# Editing a nanobody against a PAS domain-containing protein

The target is a PAS domain-containing protein from Sphingomonadaceae.

Target sequence: MPPVLESWPLSEQSRHFDLGLVLNSAVTDIIGPPEVGALGIHHSGCWECNLADNSLTWSGGIYDIFGLPRGSPVSRDEAVSFYSEESRASMERLRSYAIREGRGFTIDVQIRPAVGGTRRVRIIGAPICQDGKTVRLHGLKLII

Starting nanobody, numbered sequentially rather than by an antibody scheme: EVQLVESGGGLVQAGGSLRLSCVASGITISGNSLAWYRQPPGNERDWVATINDKKIRYADSVKGRFTVSRDNAKNTLYLQMNSLEPEDTATYYCWDFKDKIWGQGTLVTVSS

Predicted starting complex, target first:
């Protein structure tokens, strides 16, 4: 179960999600419409998933990563179909744990986009909690 | 060989109708999430509609005028386009999310 080791330590959620170390500086620079070329990161985007219905909200950069026309609605099932089988399995396990525990995660996955060849993508996710329950996930995806 | 082939495009006057077909070969589309996109001349490809086992979704610009359907026995996705407007002029493509295949496109031209 190696992909769980790529997330921040589960016992340190507040420090890593506070993510001043990884997300605060890089995410603050990226969460706005990021000029990722200036950071040496070639393509990134912001995403959110509403856990009530698994609906997705993507910035233009996420569409670019998946090779889809910007603004097209994509269901979560459709989005995960872009991941390799191994990456999808690992991401689903880590995501389920992160939701249950209210914790952030980082994982590297392989995707086959709608145009272009296979690419590797780093997914950075963090929970948004309400009344002690994770109600949304949000974060970044970036090509690595 | 796996492919999607669109047909049914052509020249039509505003207010008219066309029915596009997307025939799959080498794969079975039953149960897949399938979509129509269009690329107006000189513009980027835009989303039109998506059909999966649960629901059909449409872009706001085509709701009430376009209808997506599929015939699993014929392995074919359809787009019925009614009340066509000049801004519907585009090359129309079908897309299969599972198999990650685009069709070659069929041109629809709507004249004033």
């Amino acid at each position: 179960m190696p992909p769980v080791l790529e997330s921040w330590p589960l016992s340190e959620q507040s420090r890593h999600f506070d993510l001043g170390l990884v997300l605060n500086s890089a995410v603050t620079d990226i969460i706005g419409p990021p000029e990722v070329g200036a950071l040496g990161i070639h393509h990134s985007g912001c995403w959110e998933c509403n856990l009530a219905d698994n609906s997705l909200t993507w910035s233009g950069g996420i569409y670019d990563i998946f090779g889809l026309p910007r603004g097209s609605p994509v269901s979560r099932d459709e989005a995960v179909s872009f991941y390799s089988e191994e990456s999808r399995a690992s991401m689903e396990r880590l995501r389920s744990y992160a939701i249950r525990e209210g914790r952030g995660f980082t994982i590297d996955v392989q995707i086959r986009p709608a145009v272009g060849g296979t690419r590797r993508v780093r997914i950075i996710g963090a929970p948004i909690c309400q009344d002690g329950k994770t109600v949304r996930l949000h974060g970044l995806k970036l090509i690595i | 060989e796996v492919q999607l082939v669109e047909s049914g495009g052509g020249l039509v006057q505003a207010g008219g109708s066309l029915r596009l077909s997307c025939v799959a070969s080498g794969i079975t589309i039953s149960g897949n999430s399938l979509a129509w996109y269009r690329q107006p001349p000189g513009n980027e490809r835009d989303w039109v509609a998506t059909i999966n086992d649960k629901k059909i979704r449409y872009a706001d610009s085509v709701k009430g005028r376009f209808t997506v359907s599929r015939d699993n026995a014929k392995n074919t996705l359809y787009l019925q386009m009614n009340s066509l407007e000049p801004e519907d002029t585009a090359t129309y493509y079908c897309w299969d999310f599972k198999d990650k295949i685009w069709g070659q496109g069929t041109l629809v031209t709507v004249s004033s």

All structures and outcomes here are computed predictions, and none has been confirmed by experiment.

1. T50G, in CDR2, outperforms the starting design in silico. The threonine only grazes target E78, and glycine makes no lasting contact. Elsewhere, binder K100 adds a hydrogen bond to the side chain of target S81. Removing bulk may let the nanobody settle differently, but the contacts at position 50 do not explain the gain. T50G carries forward as the baseline.

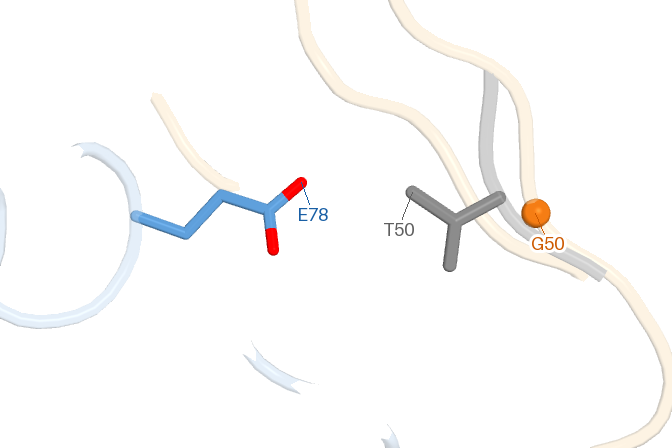
T50G beside target E78, with the old side chain in gray, the new residue in orange and target residues in blue. Throughout, dashed lines are the polar contacts of just the one model drawn; a bond that most other predictions lack is treated as absent in the text.

2. With R57E, also in CDR2, the nanobody is far less likely to bind than the baseline, by the model. The arginine forms a salt bridge with target E78, whereas the variant cannot be placed reliably on the target. Reversing the charge probably turns an attraction into a repulsion between carboxylates, which is a harsher change than simply removing the bridge.

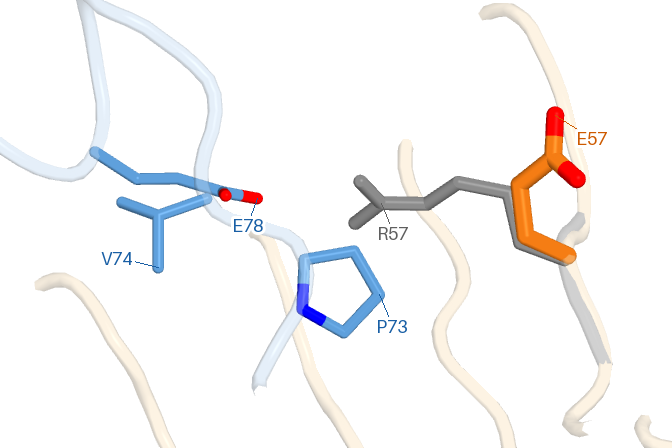
R57E laid onto the earlier design's pose, near target P73, V74 and E78.

3. N52F/R57G/F97L underperforms the baseline in silico by a wide margin. Before the edits, binder N52 brushes target E78, binder R57 pairs with its charge, and F97 in CDR3 rests against target E78 and F82. Afterward, no dependable binding mode emerges. The edits strip polar partners from around the glutamate and remove a ring from CDR3, but their individual costs cannot be separated here.

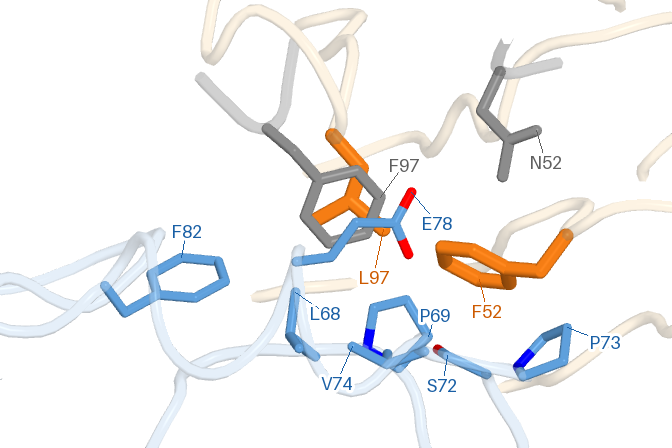
F97L and N52F, with target residues including P73, E78 and F82.

4. The model rates S33A/W95Y/F97Y as much less likely to bind. In the baseline, S33 in CDR1 hydrogen-bonds to target E78, while W95 in CDR3 covers target L68, F82 and A114. Alanine cannot make that side-chain bond, and the tyrosines bring hydroxyls to a largely nonpolar patch. Either effect could account for the variant's uncertain placement.

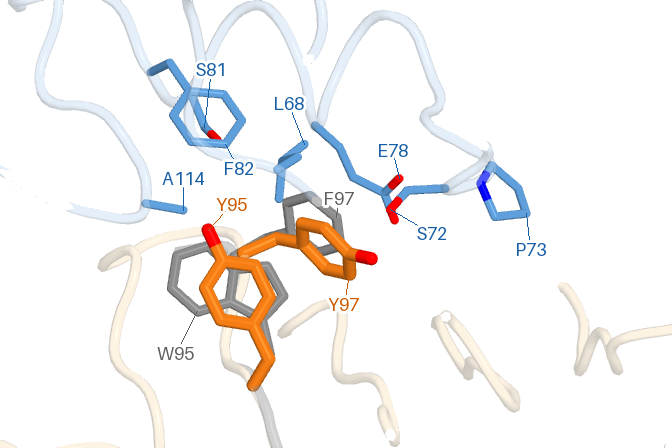
F97Y and W95Y overlaid on the earlier pose, near target L68, F82 and A114.

5. S33Q/R57Y/D99E heavily underperforms the baseline in silico. It replaces both the serine that hydrogen-bonds to target E78 and the arginine that offsets its charge, while lengthening a CDR3 aspartate that hardly reaches target R112. No trustworthy pose results. Disruption around target E78 is a plausible cause, since glutamine may not fit where a small serine does.

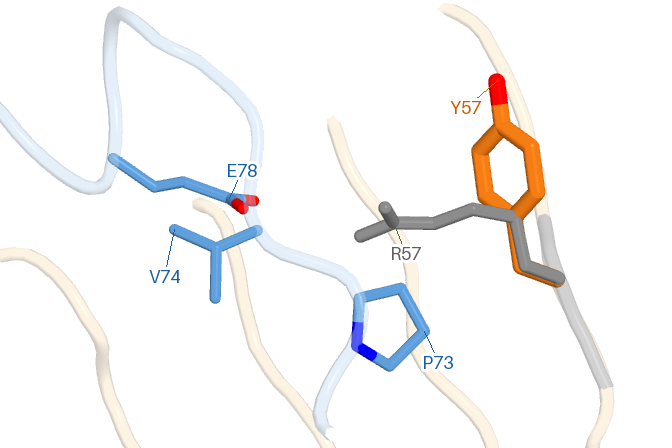
R57Y superimposed on the earlier pose, with target P73, V74 and E78.

6. Combining S33F/F97I/K100R makes binding far less likely, by the model. In the baseline, K100 in CDR3 hydrogen-bonds to target S81 and lies along target F82 and R112. Arginine keeps the charge but changes the shape of the tip. Meanwhile, binder position 33 loses its hydroxyl and position 97 its ring. With no credible pose to inspect, no single edit can be blamed.

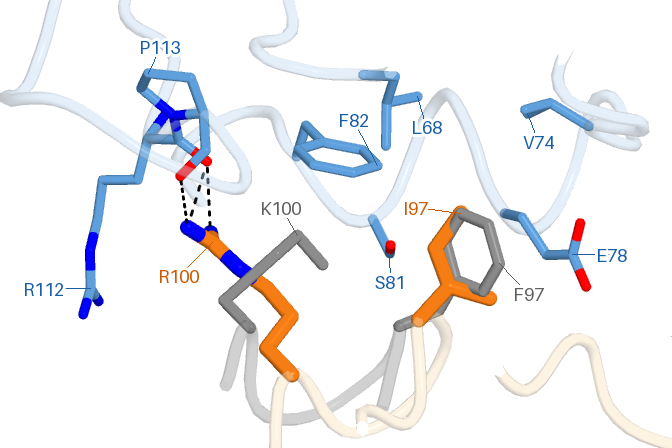
K100R and F97I, with target residues including E78, S81, F82 and R112.

7. On its own, F97R underperforms badly in silico. The phenylalanine sits against target E78 and F82, and the arginine variant finds no convincing orientation. A positive charge might seem a natural partner for the glutamate, but this position also faces an aromatic ring. Nonpolar packing appears to matter more here than a possible salt bridge.

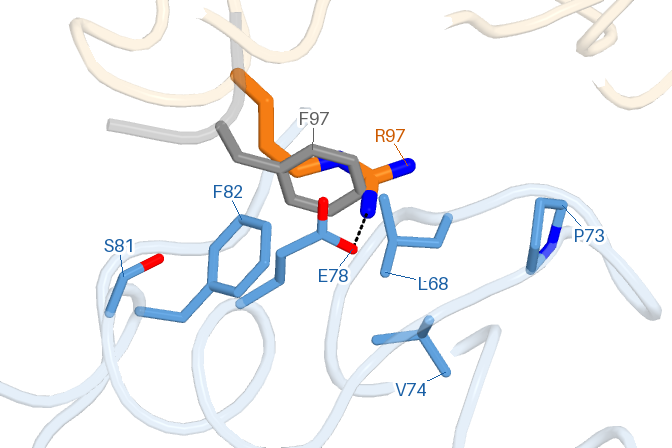
F97R among target residues including L68, E78 and F82.

8. By the model, F97Y/D99Y/K100D is much less likely to bind than the baseline. These CDR3 edits add a hydroxyl near target F82, put a bulky ring near target R112, and swap a long lysine for a short acid. Aspartate probably cannot reproduce the lysine's packing along those target residues, although the predicted complex is too uncertain to show this.

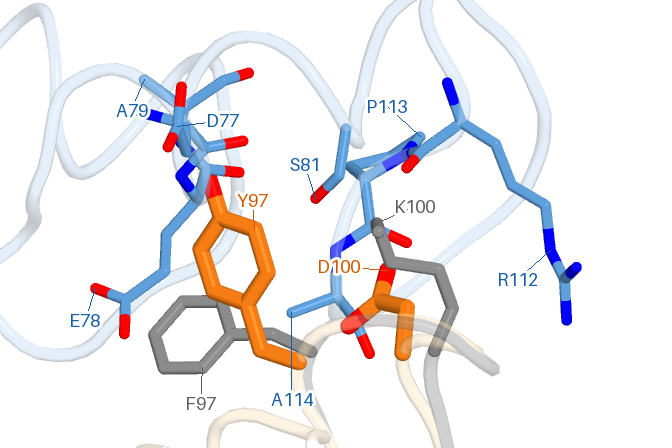
F97Y and K100D laid onto the earlier pose, near target E78, S81 and R112.

9. S33H/F97H/K100H strongly underperforms in silico. The original residues do different jobs: a small hydroxyl bonds to target E78, a nonpolar ring meets target F82, and a flexible chain reaches target S81 and R112. Histidine's rigid, polar ring may be a poor substitute for any of them, and the variant has no well-defined pose.

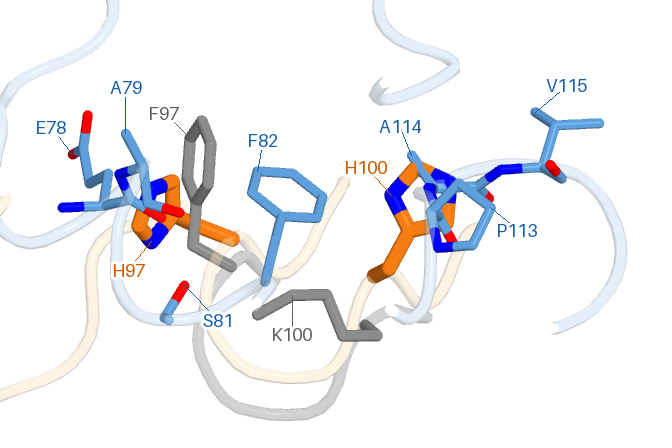
F97H and K100H overlaid on the earlier pose, near target E78, S81 and F82.

10. N52D performs about level with the baseline in silico. The asparagine only skims target E78, and aspartate puts a like charge close to it. Binder F97 gains packing against target L68, while binder K100 loses its bond to the side chain of target S81. These shifts may cancel, or each may matter little. The edit is not kept, so the baseline still carries only T50G.

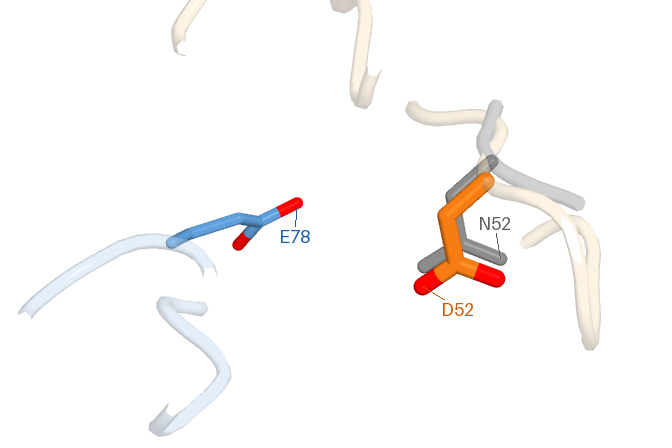
N52D beside target E78.

11. The R57Y/D99R/K100L variant is far less likely to bind, by the model. It gives up the salt bridge to target E78 and the lysine's hydrogen bonds to target S81, and it introduces a positive charge near target R112. Repulsion there could contribute, as could a poorly fitting tyrosine. The pose is unresolved, so this step cannot judge any of the edits individually.

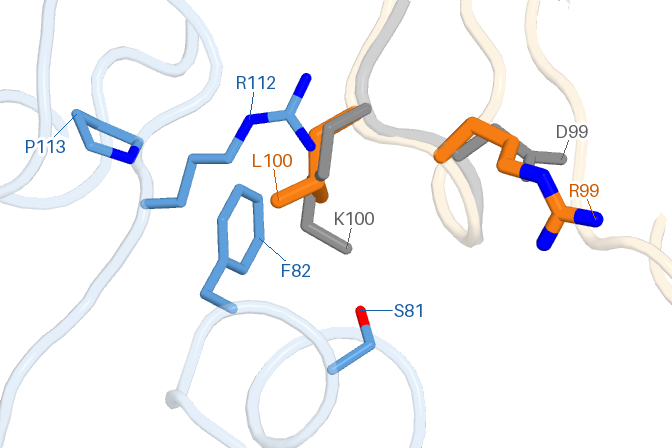
K100L and D99R superimposed on the earlier pose, near target S81, F82 and R112.

12. F97L alone underperforms the baseline in silico, and the drop is large. Leucine keeps the position hydrophobic, yet the packing against target E78 and F82 gives way to an unreliable placement. Together with step 7, this suggests that the site needs the size and flat face of phenylalanine. This edit could also have been enough to cause the loss in step 3.

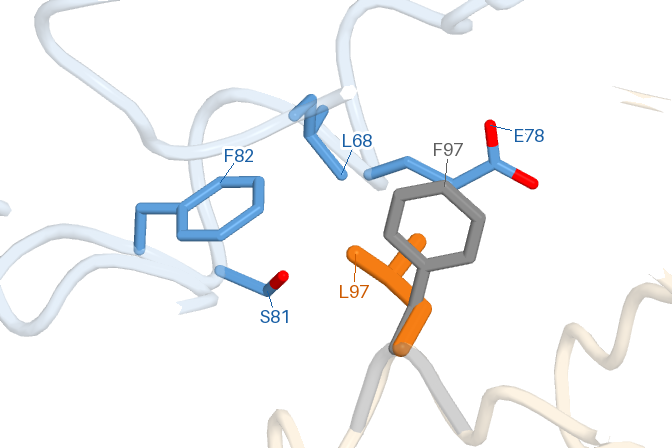
F97L laid onto the earlier pose, with target L68, E78, S81 and F82.

13. G50T/R57Q/K100L is more likely to bind than the baseline, by the model. The restored threonine lightly touches target P73 and E78. Binder Q57 gives up the salt bridge and leans on target P73, while binder N52 picks up a hydrogen bond to target E78. Binder L100 loses the lysine's bonds to target S81, but it packs against target S81, F82 and R112 and makes a backbone hydrogen bond to that arginine. Neither positive charge is therefore indispensable: neutral donors seem able to satisfy the glutamate, and a hydrocarbon side chain can serve at position 100. No edit is isolated, and all three carry forward as the new baseline.

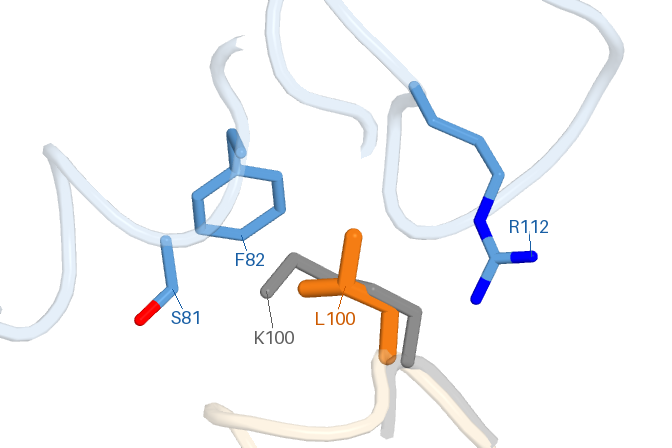
K100L with target S81, F82 and R112.

14. Against this baseline, F97D/K98S/L100Y greatly underperforms in silico. Aspartate replaces the ring beside target E78 and F82, probably losing packing and adding repulsion. K98 in CDR3 has only a glancing contact with target S81 to lose, while tyrosine may be too large for the leucine's place. The variant cannot be positioned with confidence, so these remain inferences.

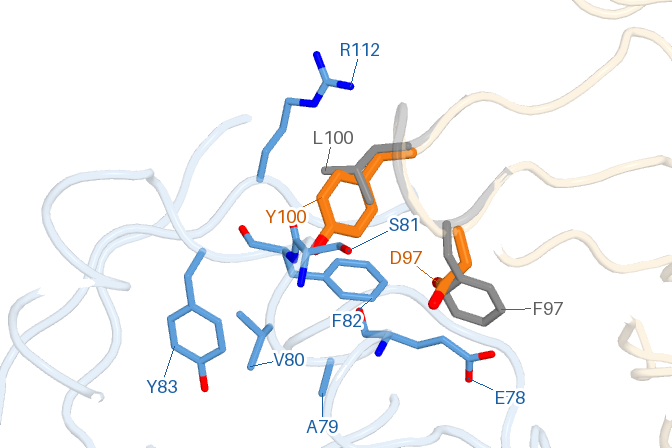
L100Y and F97D overlaid on the earlier pose, near target E78, F82 and R112.

15. T50S/F97L/L100N leaves the nanobody much less likely to bind, by the model. Serine trims a residue with little target contact, and asparagine puts a polar amide where leucine meets target F82. No reliable complex emerges. F97L was damaging alone in step 12 and may suffice here, leaving the other edits' effects unknown.

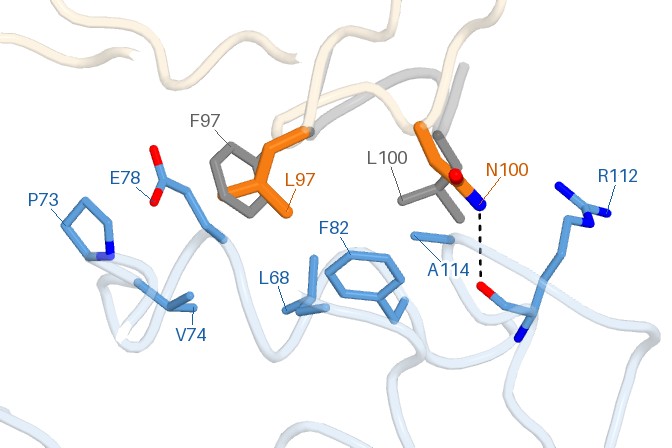
F97L and L100N, with target residues including L68, E78, F82 and R112.

16. In silico, F97N/K98S/L100E underperforms the baseline severely. Binder F97 and L100, both in contact with target F82, become polar or charged, and the marginal K98 is shortened. The new glutamate could in principle pair with target R112, but no settled pose supports that. Lost nonpolar cover over target F82 is a reasonable explanation.

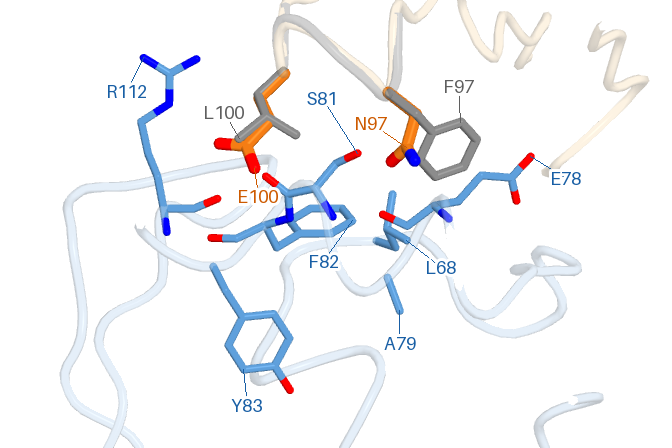
F97N and L100E superimposed on the earlier pose, near target E78, F82 and R112.

The best design overall comes from step 13. Because position 50 returns to threonine, it differs from the start only by R57Q/K100L. It far outperforms the start in silico, and its interface is predicted with confidence.

Final sequence: EVQLVESGGGLVQAGGSLRLSCVASGITISGNSLAWYRQPPGNERDWVATINDKKIQYADSVKGRFTVSRDNAKNTLYLQMNSLEPEDTATYYCWDFKDLIWGQGTLVTVSS

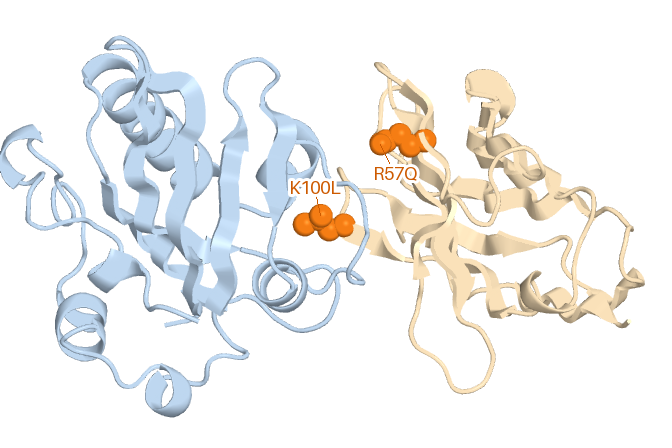
The whole final complex, with the target in pale blue, the binder in pale orange and the R57Q/K100L side chains as orange spheres.

The predictions favor a binder that covers target F82 and its surroundings with nonpolar side chains. Binder F97 is the clearest requirement, since every variant that replaces it fares far worse, including the single edits to leucine and arginine. Binder W95 extends the cover to target L68 and A114, and L100 extends it to target S81 and R112.

Around target E78, the predictions favor hydrogen-bond donors, supplied by binder S33 and N52, while binder K54 forms a salt bridge with neighboring target D77. Binder position 57 can hold an arginine that pairs with target E78 or, in the final combination, a glutamine that rests on target P73. The framework also contributes, though it is never edited: binder Y37, R45 and W47 lie along the target loop containing P69, S72 and P73, and binder W102 hydrogen-bonds to the backbone of target A114.

For predicted binding, the changes most clearly worth avoiding are replacing binder F97 and putting glutamate at position 57. Edits at binder S33, W95, K98 and D99 appear only in losing combinations, so they call for caution, but their individual costs are unknown.